Designing a minibinder against an EthD domain-containing protein

Our target is an EthD domain-containing protein, with this sequence: MIRLSVLYPKTEGATFDHDYYLNSHIPMACRMWGLTQVEVDRGIRGPYVAAAHFRFESMDELKKAMSADSSEISSDLANYTTITPVMQISELAD

We start from this 82-residue minibinder: MSAPERLEREGRELLEEYVEEFRRLIREGKVGRNDVAQKFALVNAVRAILRREAERGGIEESVANSIIFDFLMEFLRRLNEA

Folding the sequences together gives this model.
Amino acid sequence: MIRLSVLYPKTEGATFDHDYYLNSHIPMACRMWGLTQVEVDRGIRGPYVAAAHFRFESMDELKKAMSADSSEISSDLANYTTITPVMQISELAD
Amino acid sequence: MSAPERLEREGRELLEEYVEEFRRLIREGKVGRNDVAQKFALVNAVRAILRREAERGGIEESVANSIIFDFLMEFLRRLNEA
């Protein structure tokens, strides 16, 4: 089981629309990637204002999702943030 | 020589070209260094080109996905450093 963590760093002067992210962007990304498991965070303290954690069955599924024609997902970022996200790819430690 | 090797070479060339294009737009004052919309417009363009080249080369899907994924991750890293 692979986790893709998409993290939005706190940046002076940057904006992040949490309601749009949770209610519009995340559902669209999950629909297009065929995912049902996502955890969405509002940052309280620390280096990130927001995060989302997507679960993929394998690295091959993650690579397939990221390599597919998903320009609608990528283009939607500007609708909710001025922050370029950083990504962490992890294997679940079960 | 192989189709996957050609795709990797084309990907490296494309990455350098598009990073320089982004840097040029910044120098010309047309976009900001943190312009999210422009960064992901370039990411989308690179993805589309590499997908087309992989299909044209008949590259097996999982191999193509891996190559494209690696270049997209590197490209975004490079755009963030521009």
């Amino acid at each position: 089981m692979i986790r893709l963590s998409v993290l939005y760093p706190k940046t002076e002067g940057a904006t992040f629309d949490h309601d749009y992210y949770l209610n519009s962007h995340i559902p669209m990304a999950c629909r297009m990637w065929g995912l049902t498991q996502v955890e969405v965070d509002r940052g309280i303290r620390g280096p990130y204002v927001a995060a989302a954690h997507f679960r993929f069955e394998s690295m091959d599924e993650l690579k397939k999702a990221m390599s597919a024609d998903s320009s609608e997902i990528s283009s939607d970022l500007a609708n909710y943030t001025t922050i370029t996200p950083v990504m962490q790819i992890s294997e679940l430690a079960d | 020589m192989s189709a996957p090797e050609r795709l990797e070479r084309e990907g490296r060339e494309l990455l350098e070209e598009y990073v320089e294009e982004f840097r040029r737009l910044i120098r010309e004052g047309k976009v900001g260094r943190n312009d999210v919309a422009q960064k992901f417009a370039l990411v989308n363009a690179v993805r589309a080109i590499l997908r087309r080249e992989a299909e044209r080369g008949g590259i097996e899907e999982s191999v193509a996905n891996s190559i494209i994924f690696d270049f997209l991750m590197e490209f975004l890293r490079r755009l963030n450093e521009a």

The site runs along a helical stretch of the target, through a serine-rich segment, and on to a loop and strand. The binder meets it with its second and third helices. Binder Phe40 rests against target Leu77 and Pro85, binder Phe69 against target Met66 and Ile89, and binder Arg47 and Arg51 hydrogen-bond to the target's backbone.

However plausible they look, the structures and binding effects here are computed, not measured. Each round makes several swaps in the best binder so far, which we call the reference.

We begin with F40L, N44Q and R51Q, and the binder is now predicted to bind less readily. The smaller Leu40 no longer reaches target Pro85, and Gln51 gives up arginine's hydrogen bond to the backbone of target Ser67. Binder Lys39 also loses its bond to target Thr84. Gln44 finds new backbone partners, apparently too little compensation, so we keep the starting design.

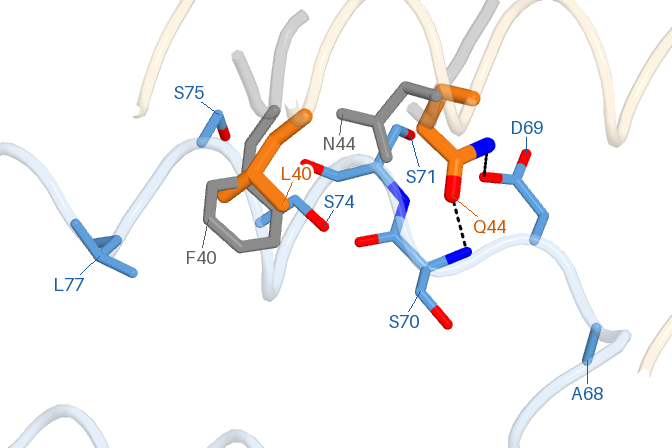
N44Q and F40L near target Ser70, Ser71, Ser74 and Leu77, with old side chains gray, new ones orange and target residues blue. Dashes in these pictures mark polar contacts in a single prediction; the text counts only contacts that most of the models share.

In round two, N44D, L76Y and N80Q leave the binder gripping more tightly, by prediction. Asp44 hydrogen-bonds to target Ser74, where asparagine used Ser75. Leu76 only grazed the target, but Tyr76 lies against its Thr84 and Met87 and bonds to its Pro85 backbone, while Gln80 stays marginal. A ring tipped with a hydroxyl plausibly suits this partly greasy, partly polar patch, though we cannot divide the credit. This becomes the reference.

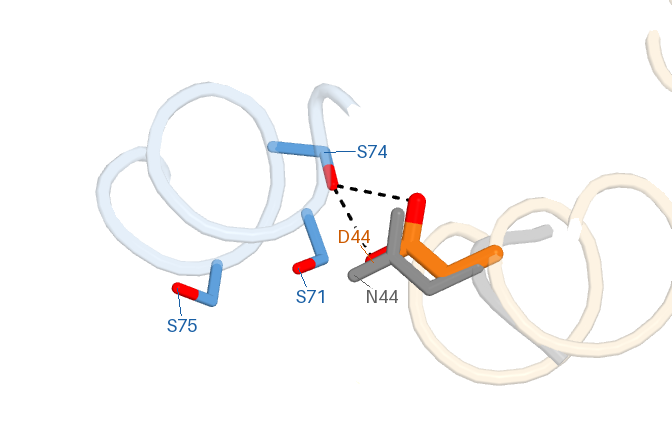
N44D beside target Ser71, Ser74 and Ser75.

For R9A, K39H, R51K and S66D, computed affinity shows a steep decline. His39 keeps the bond to target Thr84, and Lys51 trades contact with target Ala68 and Asp69 for a backbone bond. Asp66 forms a salt bridge with target Lys63 but sits near the target's like-charged Asp60. Binder Tyr76 also loses its backbone bond, so there are several possible causes, and none of the swaps is kept.

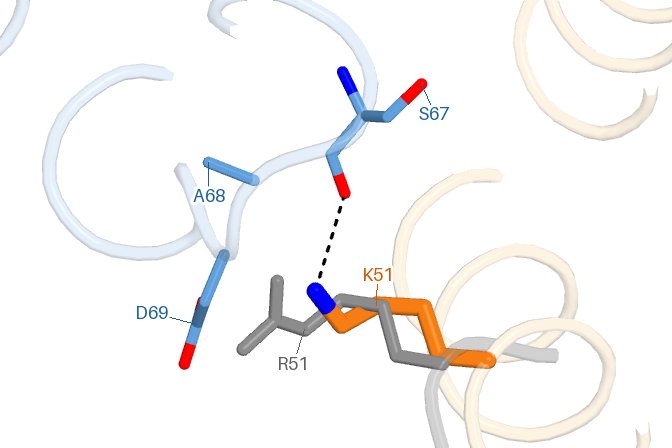
R51K beside target Ser67, Ala68 and Asp69.

D44Y, R51E and F69N are expected to render the binder far less potent. No reliable bound structure emerges, so we can reason only from the old contacts. Binder Phe69 sat among target Met59, Met66 and Ile89, a hydrophobic patch that a small polar asparagine would probably fill poorly. The other swaps alter size and charge beside the target's serine-rich segment and may also contribute.

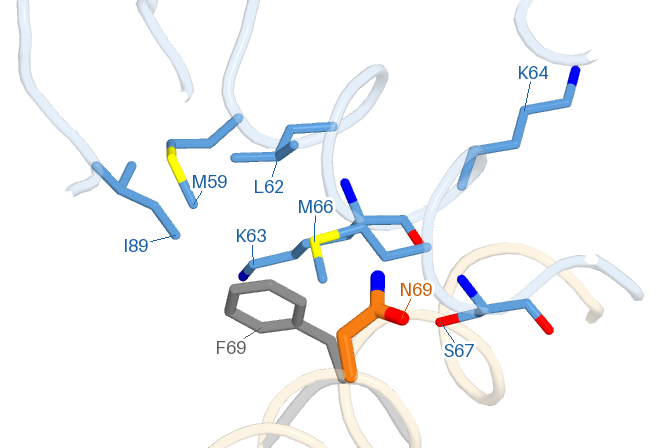
F69N laid onto the reference pose, among target Met59, Lys63, Met66 and Ile89.

If the binder acquires V36Y, D44N, L72F and Q80L, the modelled complex is much less stable. Tyr36 reaches target Leu77 and Thr84, Phe72 meets target Met66 and Met87, and Asn44 keeps aspartate's contacts. Yet binder Lys39 loses its bond to target Thr84, and binder Arg51 leaves target Ala68. Perhaps the added bulk disturbs the fit elsewhere.

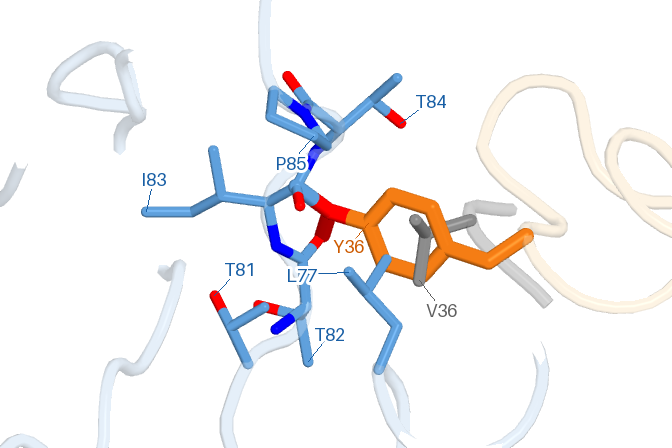
V36Y near target Leu77, Thr82 and Thr84.

The predicted outcome of D44L, R47G and E61Q is a large loss of binding. Binder Arg47 hydrogen-bonded to the target's Met66 backbone and to its Ser70, and glycine has no side chain to do either. Leu44 still touches target Ser74 but cannot bond to it. Losing these polar links is a likely explanation.

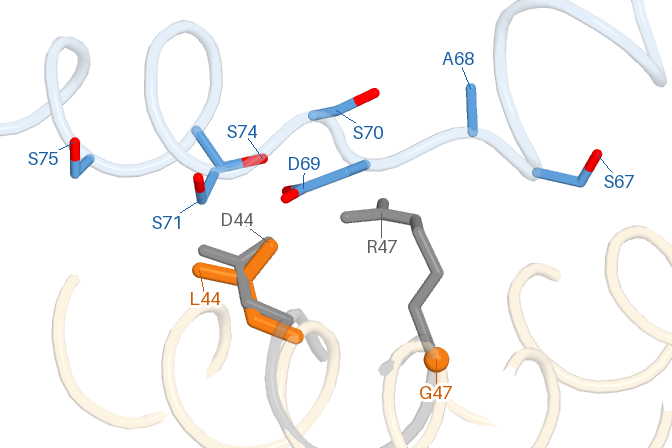
D44L and R47G near target Ser67, Ser70, Ser71 and Ser74.

Round seven brings F40D, A45M and Q80E, and the binder is predicted to bind far less readily. Asp40 retains target Ser74 but loses the target's Leu77 and Pro85, nonpolar partners that presumably prefer a ring to a charge. Binder Tyr76 loses its backbone bond too. Met45 has no lasting contact with the target, and Glu80 only brushes it.

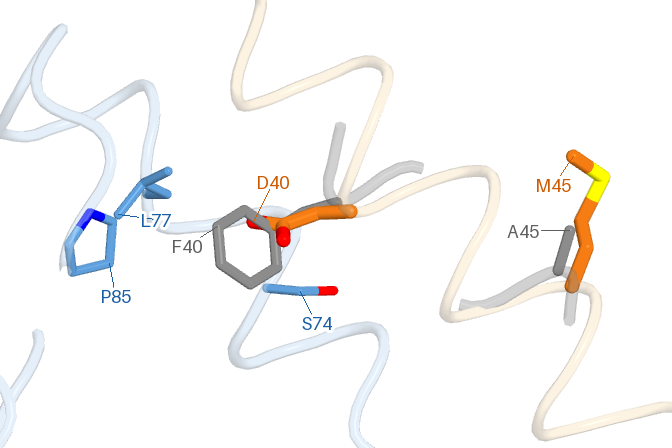
F40D and A45M, with target Ser74, Leu77 and Pro85.

According to the prediction, R51K, L72I and Y76S leave the binder holding much less tightly. Ser76 makes none of tyrosine's contacts with target Thr84, Pro85 and Met87, suggesting that a hydroxyl is little use without the reach of the ring. Lys51 also loses target Ala68 and Asp69, despite keeping the positive charge.

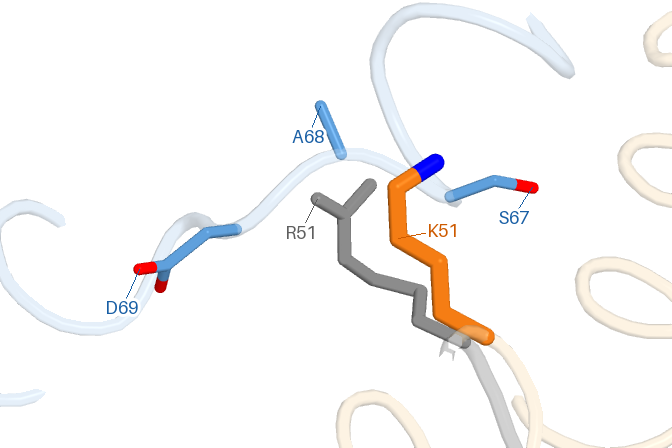
R51K with target Ser67, Ala68 and Asp69.

For V36S, K39L, R47Q and M73I, computed affinity falls far below the reference. The variant cannot be placed on the target with confidence. In the reference, binder Val36 and Met73 supply nonpolar contact while Lys39 and Arg47 supply hydrogen bonds, so several supports may have gone together.

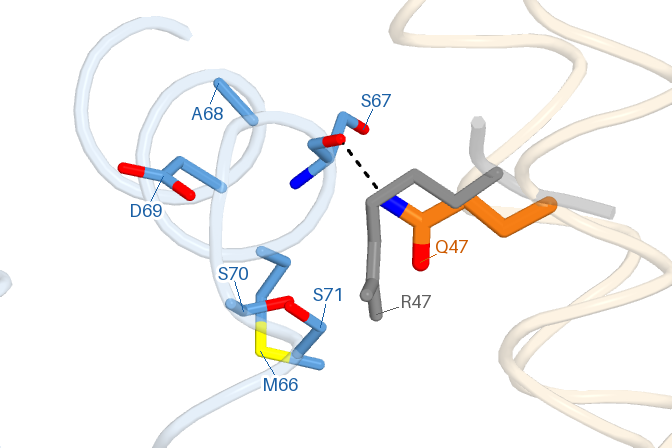
R47Q near target Met66, Ser67 and Ser70.

K39E, R47L and E61K are expected to make the binder far less potent. Again the bound arrangement is uncertain. Neither glutamate nor leucine offers the side-chain donors that binder Lys39 and Arg47 presented to target Thr84 and Met66, which may be the reason. The round-two design remains our reference.

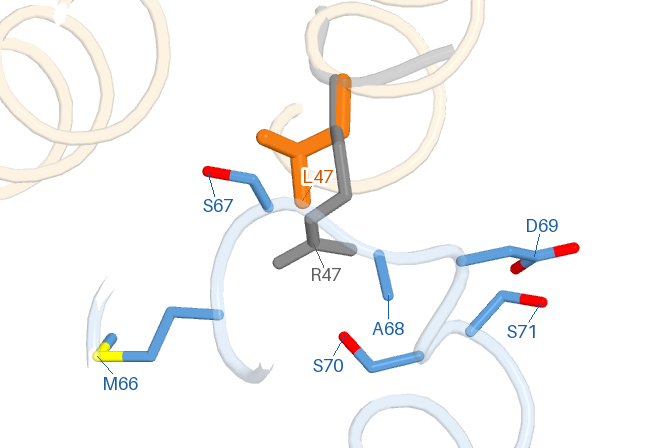
R47L laid onto the reference pose, near target Met66, Ser67 and Ser70.

Give the binder S62R, S66D and Q80N, and the modelled complex is more stable. Binder Ser62 had no lasting partner, whereas Arg62 forms a salt bridge with target Asp60. Asp66 turns serine's hydrogen bond with target Lys63 into another salt bridge, and Asn80 stays peripheral. Recall that S66D was in a losing set in round three. Here Arg62 may offset the nearby negative charge, although the other companion swaps differ too. We take this as the reference.

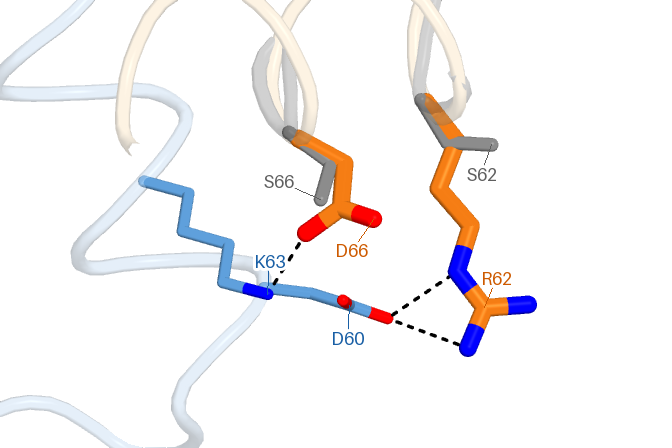
S66D and S62R with target Asp60 and Lys63.

The predicted outcome of V43L, F71I, F75L and A82V is a gain in binding. None of these positions steadily touches the target, before or after. Elsewhere, binder Val36 picks up target Leu77, and binder Met73 leaves target Met87. The contacts do not explain the gain, though packing within the binder might. All four swaps join the reference.

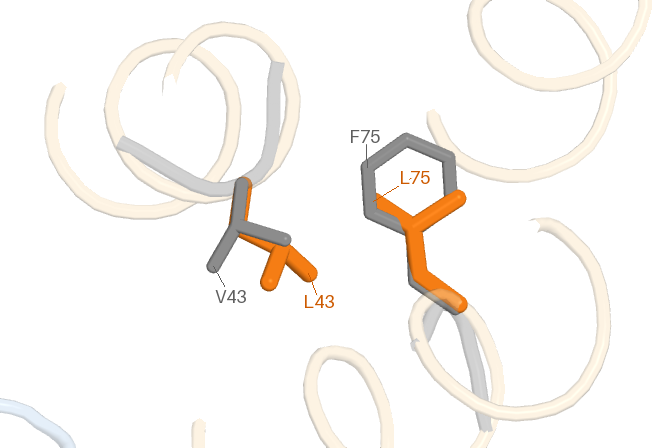
V43L and F75L, with no target residue near enough to draw.

Next come Q38M, D66S and Y76L, and the binder is predicted to bind less readily. Two of these restore starting residues. Ser66 exchanges the salt bridge to target Lys63 for a hydrogen bond, and Leu76 loses the target's Met87 and the bond to its Pro85 backbone. Met38 stays out of contact. This supports the value of binder Asp66, Tyr76 or both, and the reference stands.

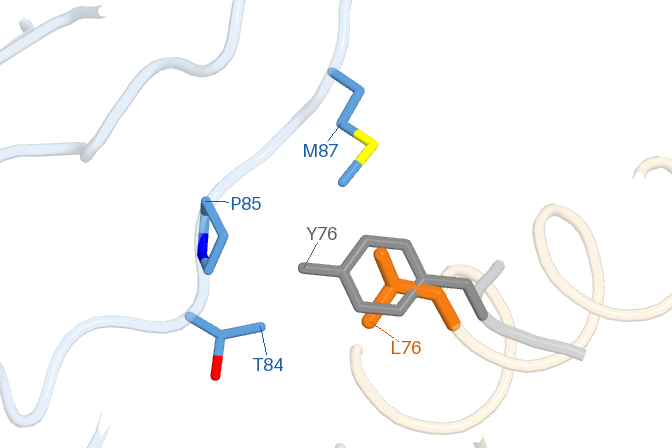
Y76L beside target Thr84, Pro85 and Met87.

R47E, F69L, Y76F and N80R leave the binder, as modelled, attached far less tightly. There is no trustworthy complex to inspect. We can infer that Glu47 is a poor partner for the target's backbone oxygens, that Leu69 covers less of the hydrophobic patch, and that Phe76 lacks the hydroxyl for bonding to target Pro85.

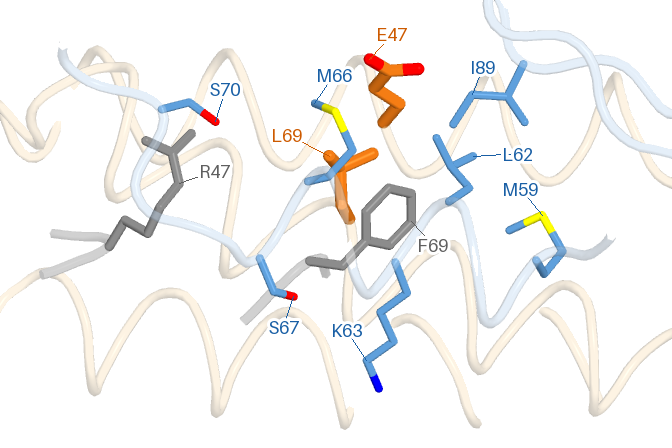
F69L and R47E among target Met59, Met66, Ser70 and Ile89.

With A41E, D44Q, Y76Q and R77A, computed affinity drops sharply. Gln44 touches target Ser74 without bonding to it, and Gln76 merely skims target Met87, with no bond to the backbone. The link from binder Lys39 to target Thr84 also disappears. These lost hydrogen bonds are plausible causes, though binder positions 41 and 77 could act indirectly.

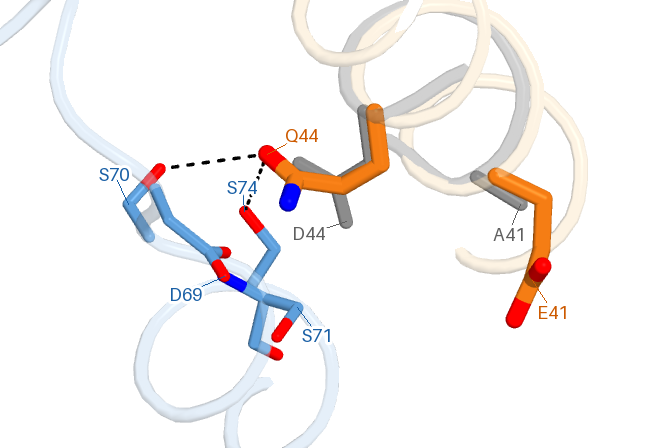
D44Q and A41E near target Asp69, Ser70, Ser71 and Ser74.

Suppose the binder acquires K39N, E61Q and N65W: the predicted complex is much less stable. Trp65 preserves asparagine's contacts with target Lys63, Lys64 and Ser67, and Gln61 loses only a glancing touch. The clearest change is that the shorter Asn39 misses target Thr84, although tryptophan's bulk may carry its own cost.

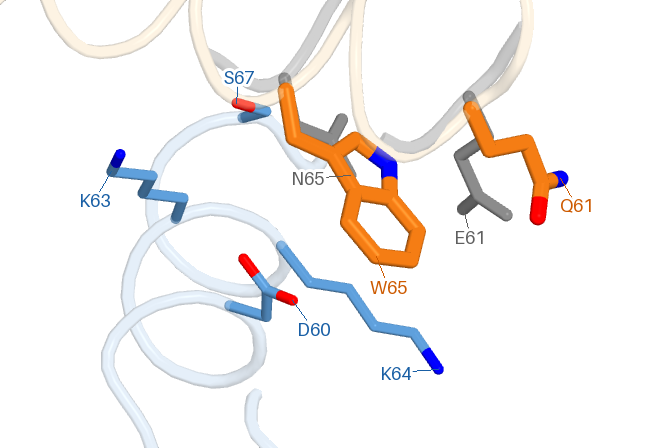
N65W and E61Q near target Asp60, Lys63, Lys64 and Ser67.

The computed outcome of V36L, R51H and Y76W is a large loss of binding. Leu36 loses target Thr82 and Ile83, and His51 loses target Ala68. Trp76 rests on target Thr84 but gives up the target's Met87 and the bond to its Pro85. Even chemically related side chains appear to need a matching shape here.

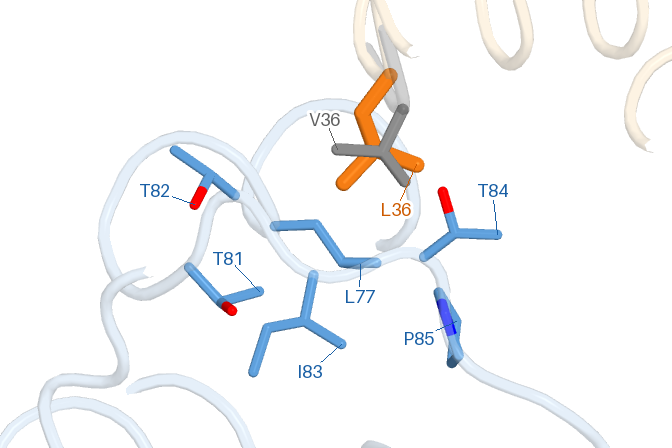
V36L near target Leu77, Thr82, Ile83 and Thr84.

The best design overall is therefore the one from round twelve, predicted to bind far better than the start. It carries V43L, N44D, S62R, S66D, F71I, F75L, L76Y and A82V, with position 80 back at asparagine.

Here is its sequence: MSAPERLEREGRELLEEYVEEFRRLIREGKVGRNDVAQKFALLDAVRAILRREAERGGIEERVANDIIFDILMELYRRLNEV

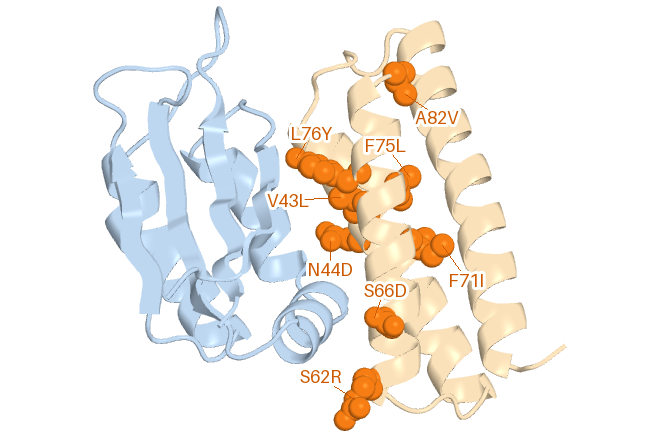
The final complex, with the target pale blue, the binder pale orange and side chains that differ from the start as orange spheres.

So what does this target want? Because swaps always came in groups, the answer for any one position is an inference. On the binder's second helix, the predictions favor compact Val36 and aromatic Phe40 against target Leu77 and its neighbors, and Asp44 bonding to target Ser74. They also favor long, positively charged side chains, with Lys39 reaching target Thr84, and Arg47 and Arg51 lying along the target from Met66 to Ser70.

On the third helix, they favor Phe69 in the target's hydrophobic patch and Tyr76 reaching the target's Met87 and Pro85 backbone. Binder Arg62 and Asp66 complement the charges of target Asp60 and Lys63, and hydrophobic swaps outside the contact surface can help as a group. The predictions argue against removing the hydrogen-bond donors, replacing the interface rings with smaller or polar groups, and adding bulk simply to touch more of the target.